Side-chain replacements in a nanobody against a ketopantoate reductase domain

The site on this target, a ketopantoate reductase N-terminal domain-containing protein from Anaerolineae, posed a mixed chemical problem. It combined charged side chains, histidines on strands and a glycine-containing loop that offered mostly backbone, so a binder had to cover an uneven surface while satisfying polar groups. All structures and binding effects here are model predictions, not experimental findings.

Target sequence: MKQDILLVGTGALATLFAARLSEAGHGVHMLGTWKKGLAELKQRGARMVDANGNERAFQVHATDDPREVGGAKFAIVLVKSWQTARVARQLKESLALDGHALTLQNGLGNLETLALDLGMGRVSMGVTTTGATLVGRAW

Starting nanobody: QVQLVESGGGLVQSGDSLRLSCTASGRTSSISLMGWYRQAPGKRRELVADIYRSGSAFYADSVKGRFTISRDNTKDTVYLQMNSLKPEDTAVYYCNARDRESGERYWGKGTQVTVSS

The predicted pose of the binder on its target:
Amino acid sequence: MKQDILLVGTGALATLFAARLSEAGHGVHMLGTWKKGLAELKQRGARMVDANGNERAFQVHATDDPREVGGAKFAIVLVKSWQTARVARQLKESLALDGHALTLQNGLGNLETLALDLGMGRVSMGVTTTGATLVGRAW
Amino acid sequence: QVQLVESGGGLVQSGDSLRLSCTASGRTSSISLMGWYRQAPGKRRELVADIYRSGSAFYADSVKGRFTISRDNTKDTVYLQMNSLKPEDTAVYYCNARDRESGERYWGKGTQVTVSS
Repeated sequence: MKQDILLVGTGALATLFAARLSEAGHGVHMLGTWKKGLAELKQRGARMVDANGNERAFQVHATDDPREVGGAKFAIVLVKSWQTARVARQLKESLALDGHALTLQNGLGNLETLALDLGMGRVSMGVTTTGATLVGRAW
Repeated sequence: QVQLVESGGGLVQSGDSLRLSCTASGRTSSISLMGWYRQAPGKRRELVADIYRSGSAFYADSVKGRFTISRDNTKDTVYLQMNSLKPEDTAVYYCNARDRESGERYWGKGTQVTVSS
């Protein structure tokens, strides 16, 4: 079985990642703060439209309680940069001691903000470009 | 250490119901997510349903509307009510639990469910 992935954020990019990771066979747990958006994810799944216009939906877990998703071995941070400090505190509860967080957020300072709570050995930074946006739409 | 013991499997006819149960023992206080996976011969193990300690449940598309997962946190037990069974549901059903602190997964030995036409 493939490793479960914790996605922090429920915006369009996070939803696209949820759909793609679910398609690849990963269990996906999404942590967000918008109750209506979380309810939609629970009811309808992570939905995406590919370049050909075909809609696909994938069932995902969604919650606003970081303790429910505790013990995460891998987390991907996809919130806006001003939310990073809150997310770092949430990940102290959600990330396993030997877990790792990858930020794919735009902008400077996100890695450092995460590292203040998690330590530099447990966080990494990656870059997403317009390629993910061009491949599909997700909601 | 957590140990999981399943029960309730068996041979039934298409359209019948079965109820599986799984009880966790040992260091269970940090168990957050419990659920059921299944594996048919020659197939990969797949998630059937799981449930957070809060009662929030998730179902695979193939069983949604037919199966119901529930848990009793005072007994550290999870249940899977399987209604309208089909031959495609034939598999070994495994209980699974995840520790919210370590992220470790614990597995039961599995219980066979066989649905004849």

Residues are numbered sequentially along each chain, not by an antibody scheme. Each round tested a replacement in the binder against the baseline, the best design up to that point.

Round 1. Logged S102L, in CDR3, where Ser102 had made a backbone hydrogen bond with the target's Lys73. Predicted affinity worsened. The variant could not be placed reliably on the target. Leucine has the same backbone groups, so its bulk or the loss of the hydroxyl may have unsettled the loop.

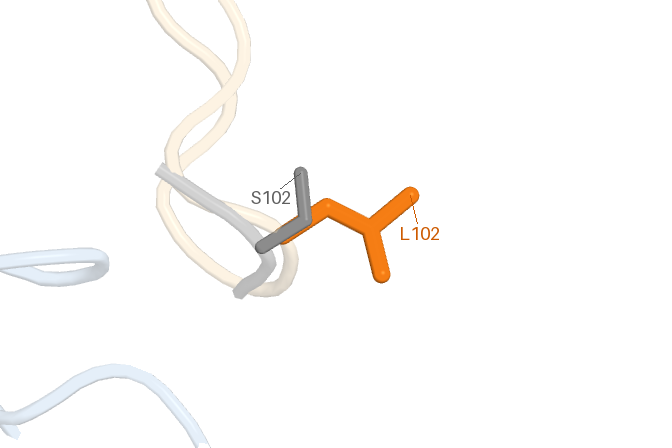
S102L, with the old side chain in gray and the new in orange; target residues, blue in these close-ups, are too distant to appear here. Here and below, any dashes link polar atoms that lie close in one sampled model; the text goes by what most predictions agree on, which may be fewer bonds.

Round 2. R98K shortened the CDR3 side chain that had formed a salt bridge with the target's Asp4. With it installed, the binder was predicted to be far inferior. No dependable pose emerged. Lysine kept the charge, which suggested that arginine's reach and its flat, hydrogen-bonding guanidinium group also mattered.

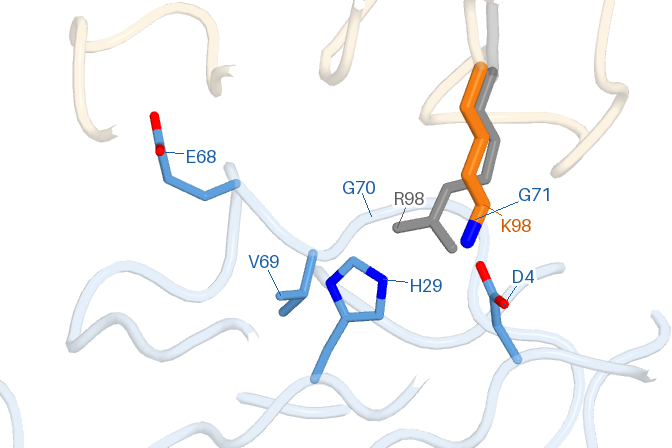
R98K beside target Asp4, His29 and the Glu68 to Gly71 stretch.

Round 3. The replacement modeled was F58G, in CDR2, where Phe58 had rested against the target's Gln59, Val60 and His61. It appeared to impair predicted binding severely, and the binding mode became uncertain. Glycine probably left this patch uncovered and may also have loosened the binder's strand.

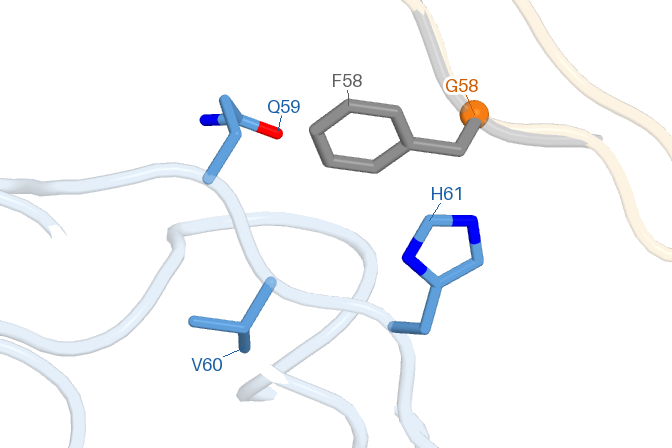
F58G laid onto the earlier design's pose, with target Gln59, Val60 and His61.

Round 4. Y52F removed the hydroxyl from Tyr52 in CDR2, which had hydrogen-bonded to the target's His29 and packed against His29, His61 and Glu68. Predicted affinity went down sharply, and the complex had no convincing arrangement. Since the ring remained, the hydrogen bond to His29 was the likely missing piece.

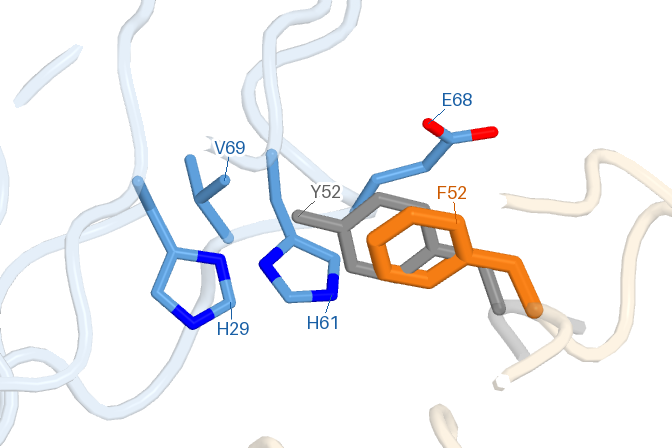
Y52F among target His29, His61, Glu68 and Val69.

Round 5. Logged F58L, exchanging the ring that lay on the target's Gln59, Val60 and His61 for a branched aliphatic group. Predicted affinity improved, and this variant became the baseline. Leu58 covered the same residues, while the binder's Arg105 gained packing against the target's Met1. Taken with the glycine result, this suggested that the patch needed hydrophobic cover but not an aromatic ring, and that the smaller leucine let the binder settle better.

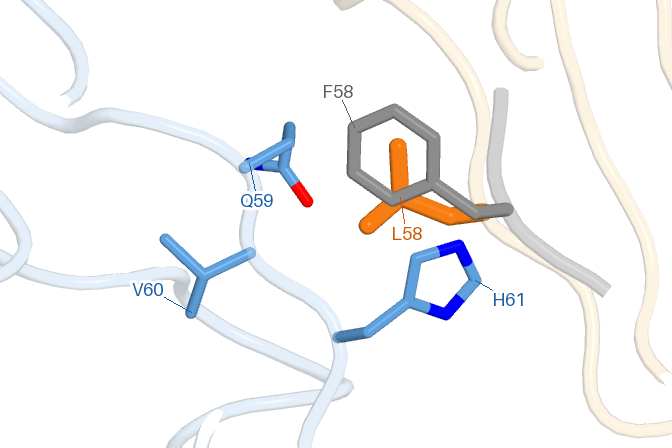
F58L against target Gln59, Val60 and His61.

Round 6. R105F altered CDR3, where Arg105 had packed on the target's Met1 and formed a salt bridge with Asp4. With phenylalanine installed, the binder was expected to be much inferior. Its position on the target was unresolved. A ring might suit methionine, but it could not pair with a carboxylate, which probably accounted for the loss.

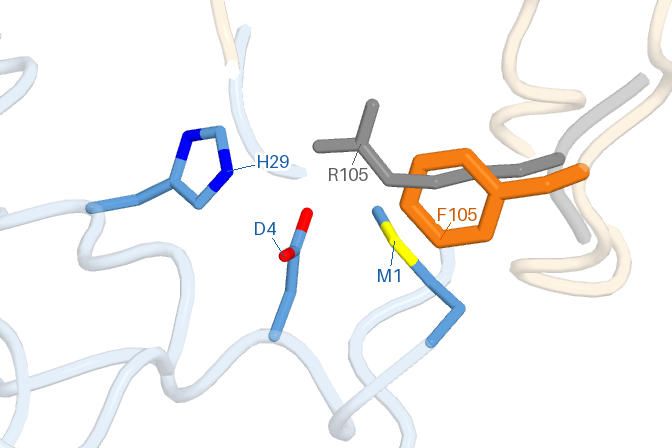
R105F near target Met1, Asp4 and His29.

Round 7. Modeled here was L58I, moving the branch point of the side chain that covered the target's Gln59, Val60 and His61. It appeared to leave predicted binding about unchanged, and Leu58 was kept. Ile58 packed against Lys42 and His61 instead, and the binder's Leu33 also came to rest on His61. The position seemed to accept either medium-sized aliphatic shape.

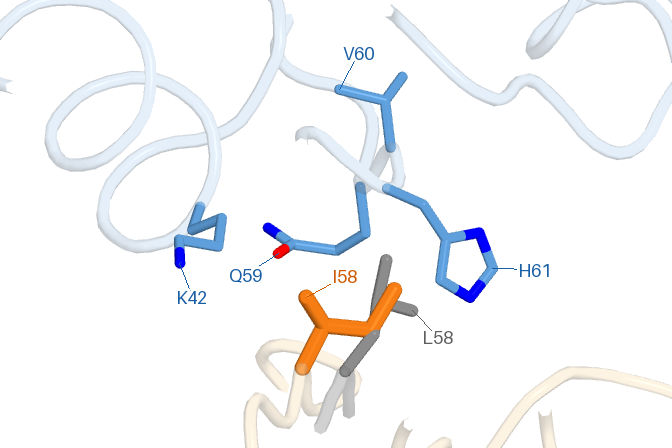
L58I with target Lys42, Gln59, Val60 and His61.

Round 8. S56H enlarged Ser56 in CDR2, which had only grazed the target's Lys42 and His61. Predicted affinity went down. His56 packed against Lys42, but added contact was evidently not enough; an imidazole beside a lysine may have been a poor exchange for a small, easily hydrated serine.

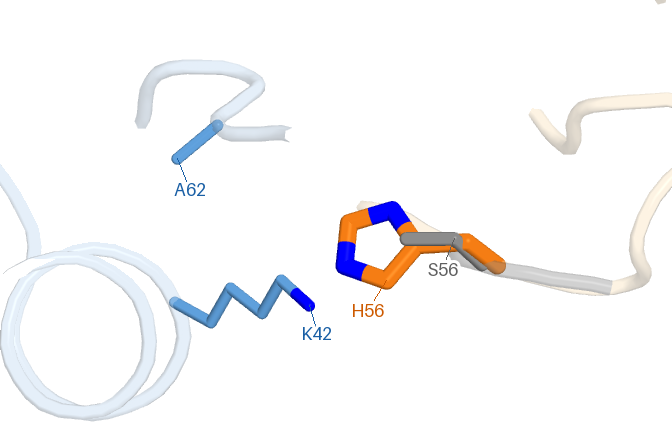
S56H near target Lys42 and Ala62.

Round 9. Logged R100T, in CDR3, where Arg100 had packed on the target's Gly70 and made a backbone-to-backbone hydrogen bond with Gly71. Predicted affinity was roughly maintained, and the baseline kept Arg100. Thr100 preserved both interactions, and the binder's Glu104 gained a salt bridge with the target's Lys73. This position apparently worked mainly through its backbone.

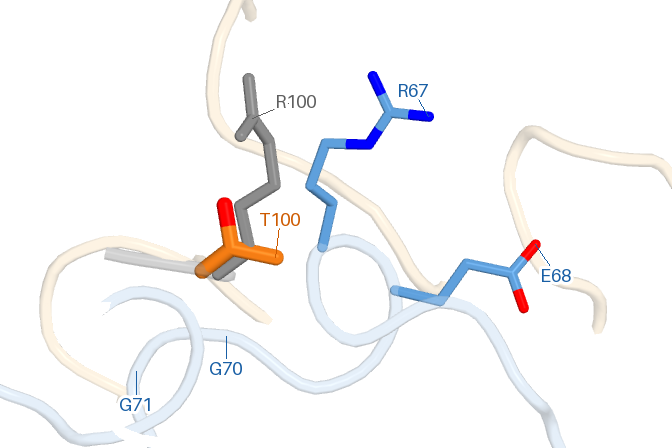
R100T beside target Arg67, Glu68, Gly70 and Gly71.

Round 10. R98F replaced an arginine that, in this baseline, both paired with the target's Asp4 and hydrogen-bonded to the backbone of Gly70 and Gly71. With it installed, the binder was predicted to be markedly inferior, and no trustworthy pose was found. Phenylalanine could supply neither charge nor hydrogen bonds. Together with lysine, it pointed to a need for the guanidinium group itself.

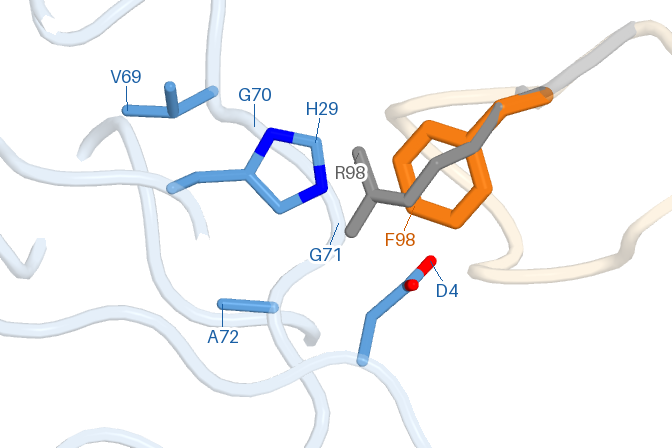
R98F laid onto the earlier design's pose, with target Asp4, His29 and Val69 to Ala72.

Round 11. The model in this case was L33I, in CDR1, where Leu33 had only brushed the target's His29 and His61. It appeared to enhance predicted binding and was carried forward as the baseline. Ile33 touched those histidines just as lightly, and the changes lay elsewhere. The binder's Ser32 gained a hydrogen bond to the Gly70 backbone and Tyr52 gained packing on His29 and Thr63, while Arg98 lost its bond to the Gly71 backbone. The β-branched side chain may have helped by repositioning its neighbors.

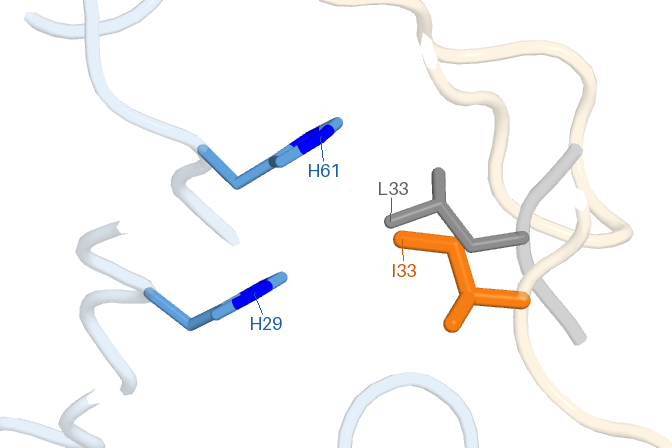
L33I near target His29 and His61.

Round 12. S56H was tried on the new baseline, where Ser56 still made only glancing contact with the target's Lys42 and His61. Predicted affinity went down again. His56 packed on both and hydrogen-bonded to His61, while the binder's Arg98 lost its packing on Gly71. Histidine had now fared worse in both backgrounds despite adding contacts, and the contacts alone did not explain why.

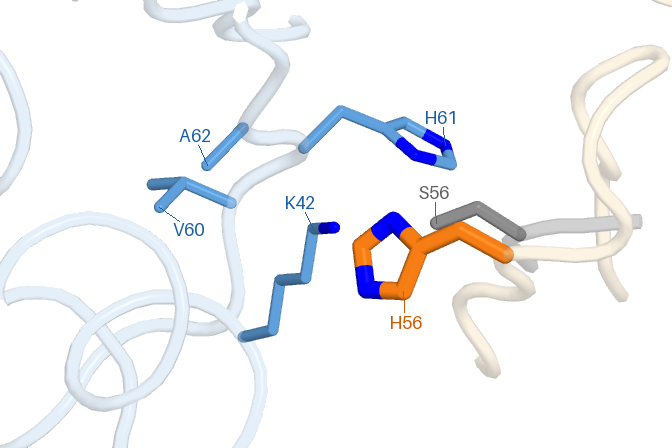
S56H with target Lys42, Val60, His61 and Ala62.

Round 13. Logged G103R, in CDR3, where Gly103 had sat at the edge of contact with the target's Gly71, Lys73 and Ala96. Predicted affinity worsened greatly, and the variant lacked a credible pose. Arginine may have crowded the target loops, brought positive charge too near Lys73, or prevented a turn that glycine allowed.

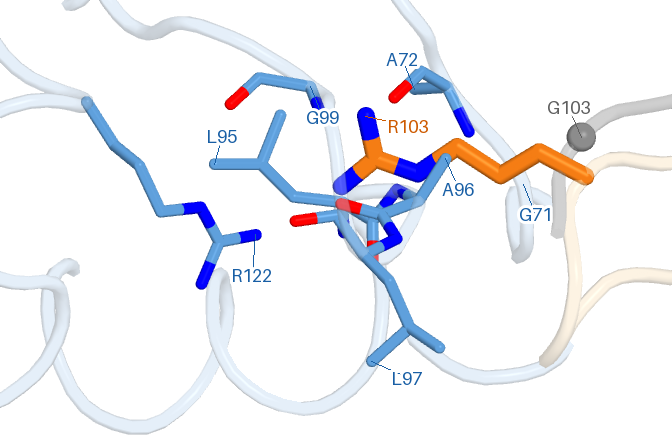
G103R laid onto the earlier design's pose, with target Gly71, Ala72, Leu95 to Leu97 and Arg122.

Round 14. A57Q lengthened Ala57 in CDR2, which had scarcely reached the target's His61. With glutamine installed, the binder was expected to be far inferior. Gln57 made no closer contact, and losses appeared elsewhere: Ser32's bond to the Gly70 backbone, Arg98's packing on Gly71, and Glu101's backbone bond with the target's Leu97. The binder may have shifted, although the local contacts gave no cause.

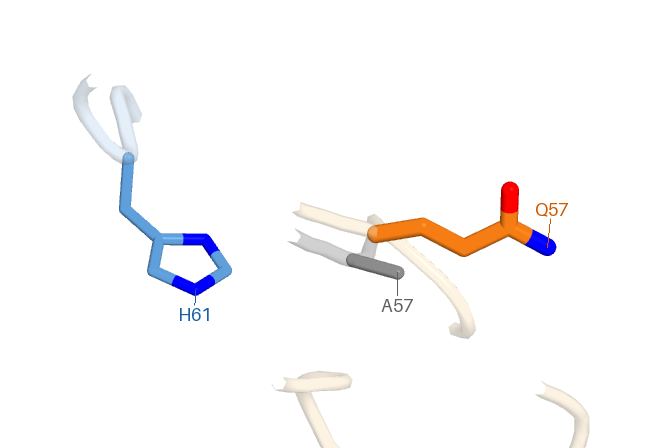
A57Q beside target His61.

Round 15. Modeled here was S32F, in CDR1, where Ser32 had hydrogen-bonded to the backbone of the target's Gly70. It appeared to impair predicted binding heavily. Phe32 packed on Glu68 and Val69, and the binder's Tyr52 lost contact with Thr63. Arg98 gained packing on Asp4 and a hydrogen bond to His29, but gave up its bonds to the Val69 and Gly70 backbone. The ring probably disrupted a polar network that packing could not replace.

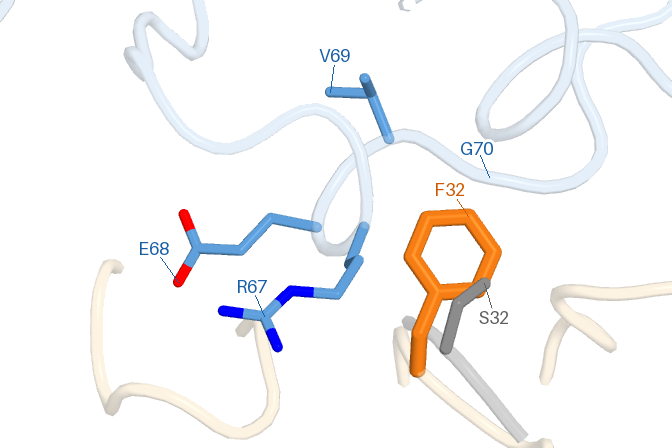
S32F against target Arg67, Glu68, Val69 and Gly70.

The best design was the baseline from round 11, carrying L33I/F58L. It was predicted to bind far better than the starting nanobody, with moderate confidence in the modeled interface.

Final nanobody: QVQLVESGGGLVQSGDSLRLSCTASGRTSSISIMGWYRQAPGKRRELVADIYRSGSALYADSVKGRFTISRDNTKDTVYLQMNSLKPEDTAVYYCNARDRESGERYWGKGTQVTVSS

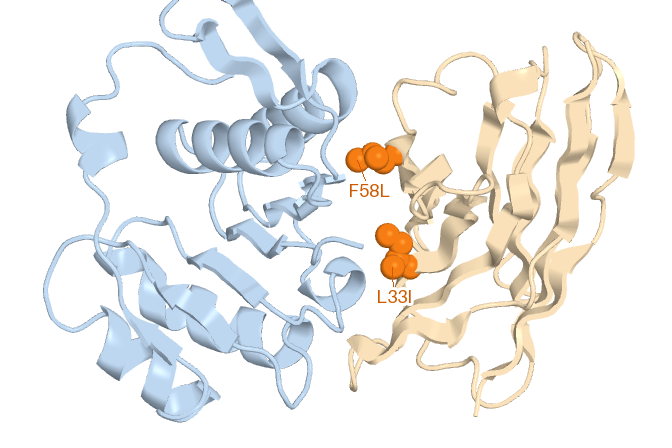
The final complex, with the target in pale blue, the binder in pale orange and the side chains that differ from the start as orange spheres.

The predictions favored a binder with arginines at 98 and 105 to meet the target's Asp4, Arg98 also bonding to the Val69 and Gly70 backbone. They favored Tyr52, with its hydroxyl on the target's His29, and a small polar Ser32 facing Gly70. Leucine or isoleucine suited position 58, beside the target's His61, and isoleucine suited 33. Position 100 accepted arginine or threonine. Other modeled contacts went untested, including the binder's Asp50 with His61, Ser54 with Glu68, Lys64 with Gln59, and Tyr37 and Trp107 with Met1.

The predictions disfavored trading these polar partners for hydrophobic rings, substituting lysine at 98, or stripping the side chain from 58. They also favored keeping the binder's Ser56, Ala57, Ser102 and Gly103 small, since every enlargement tried there lowered predicted affinity.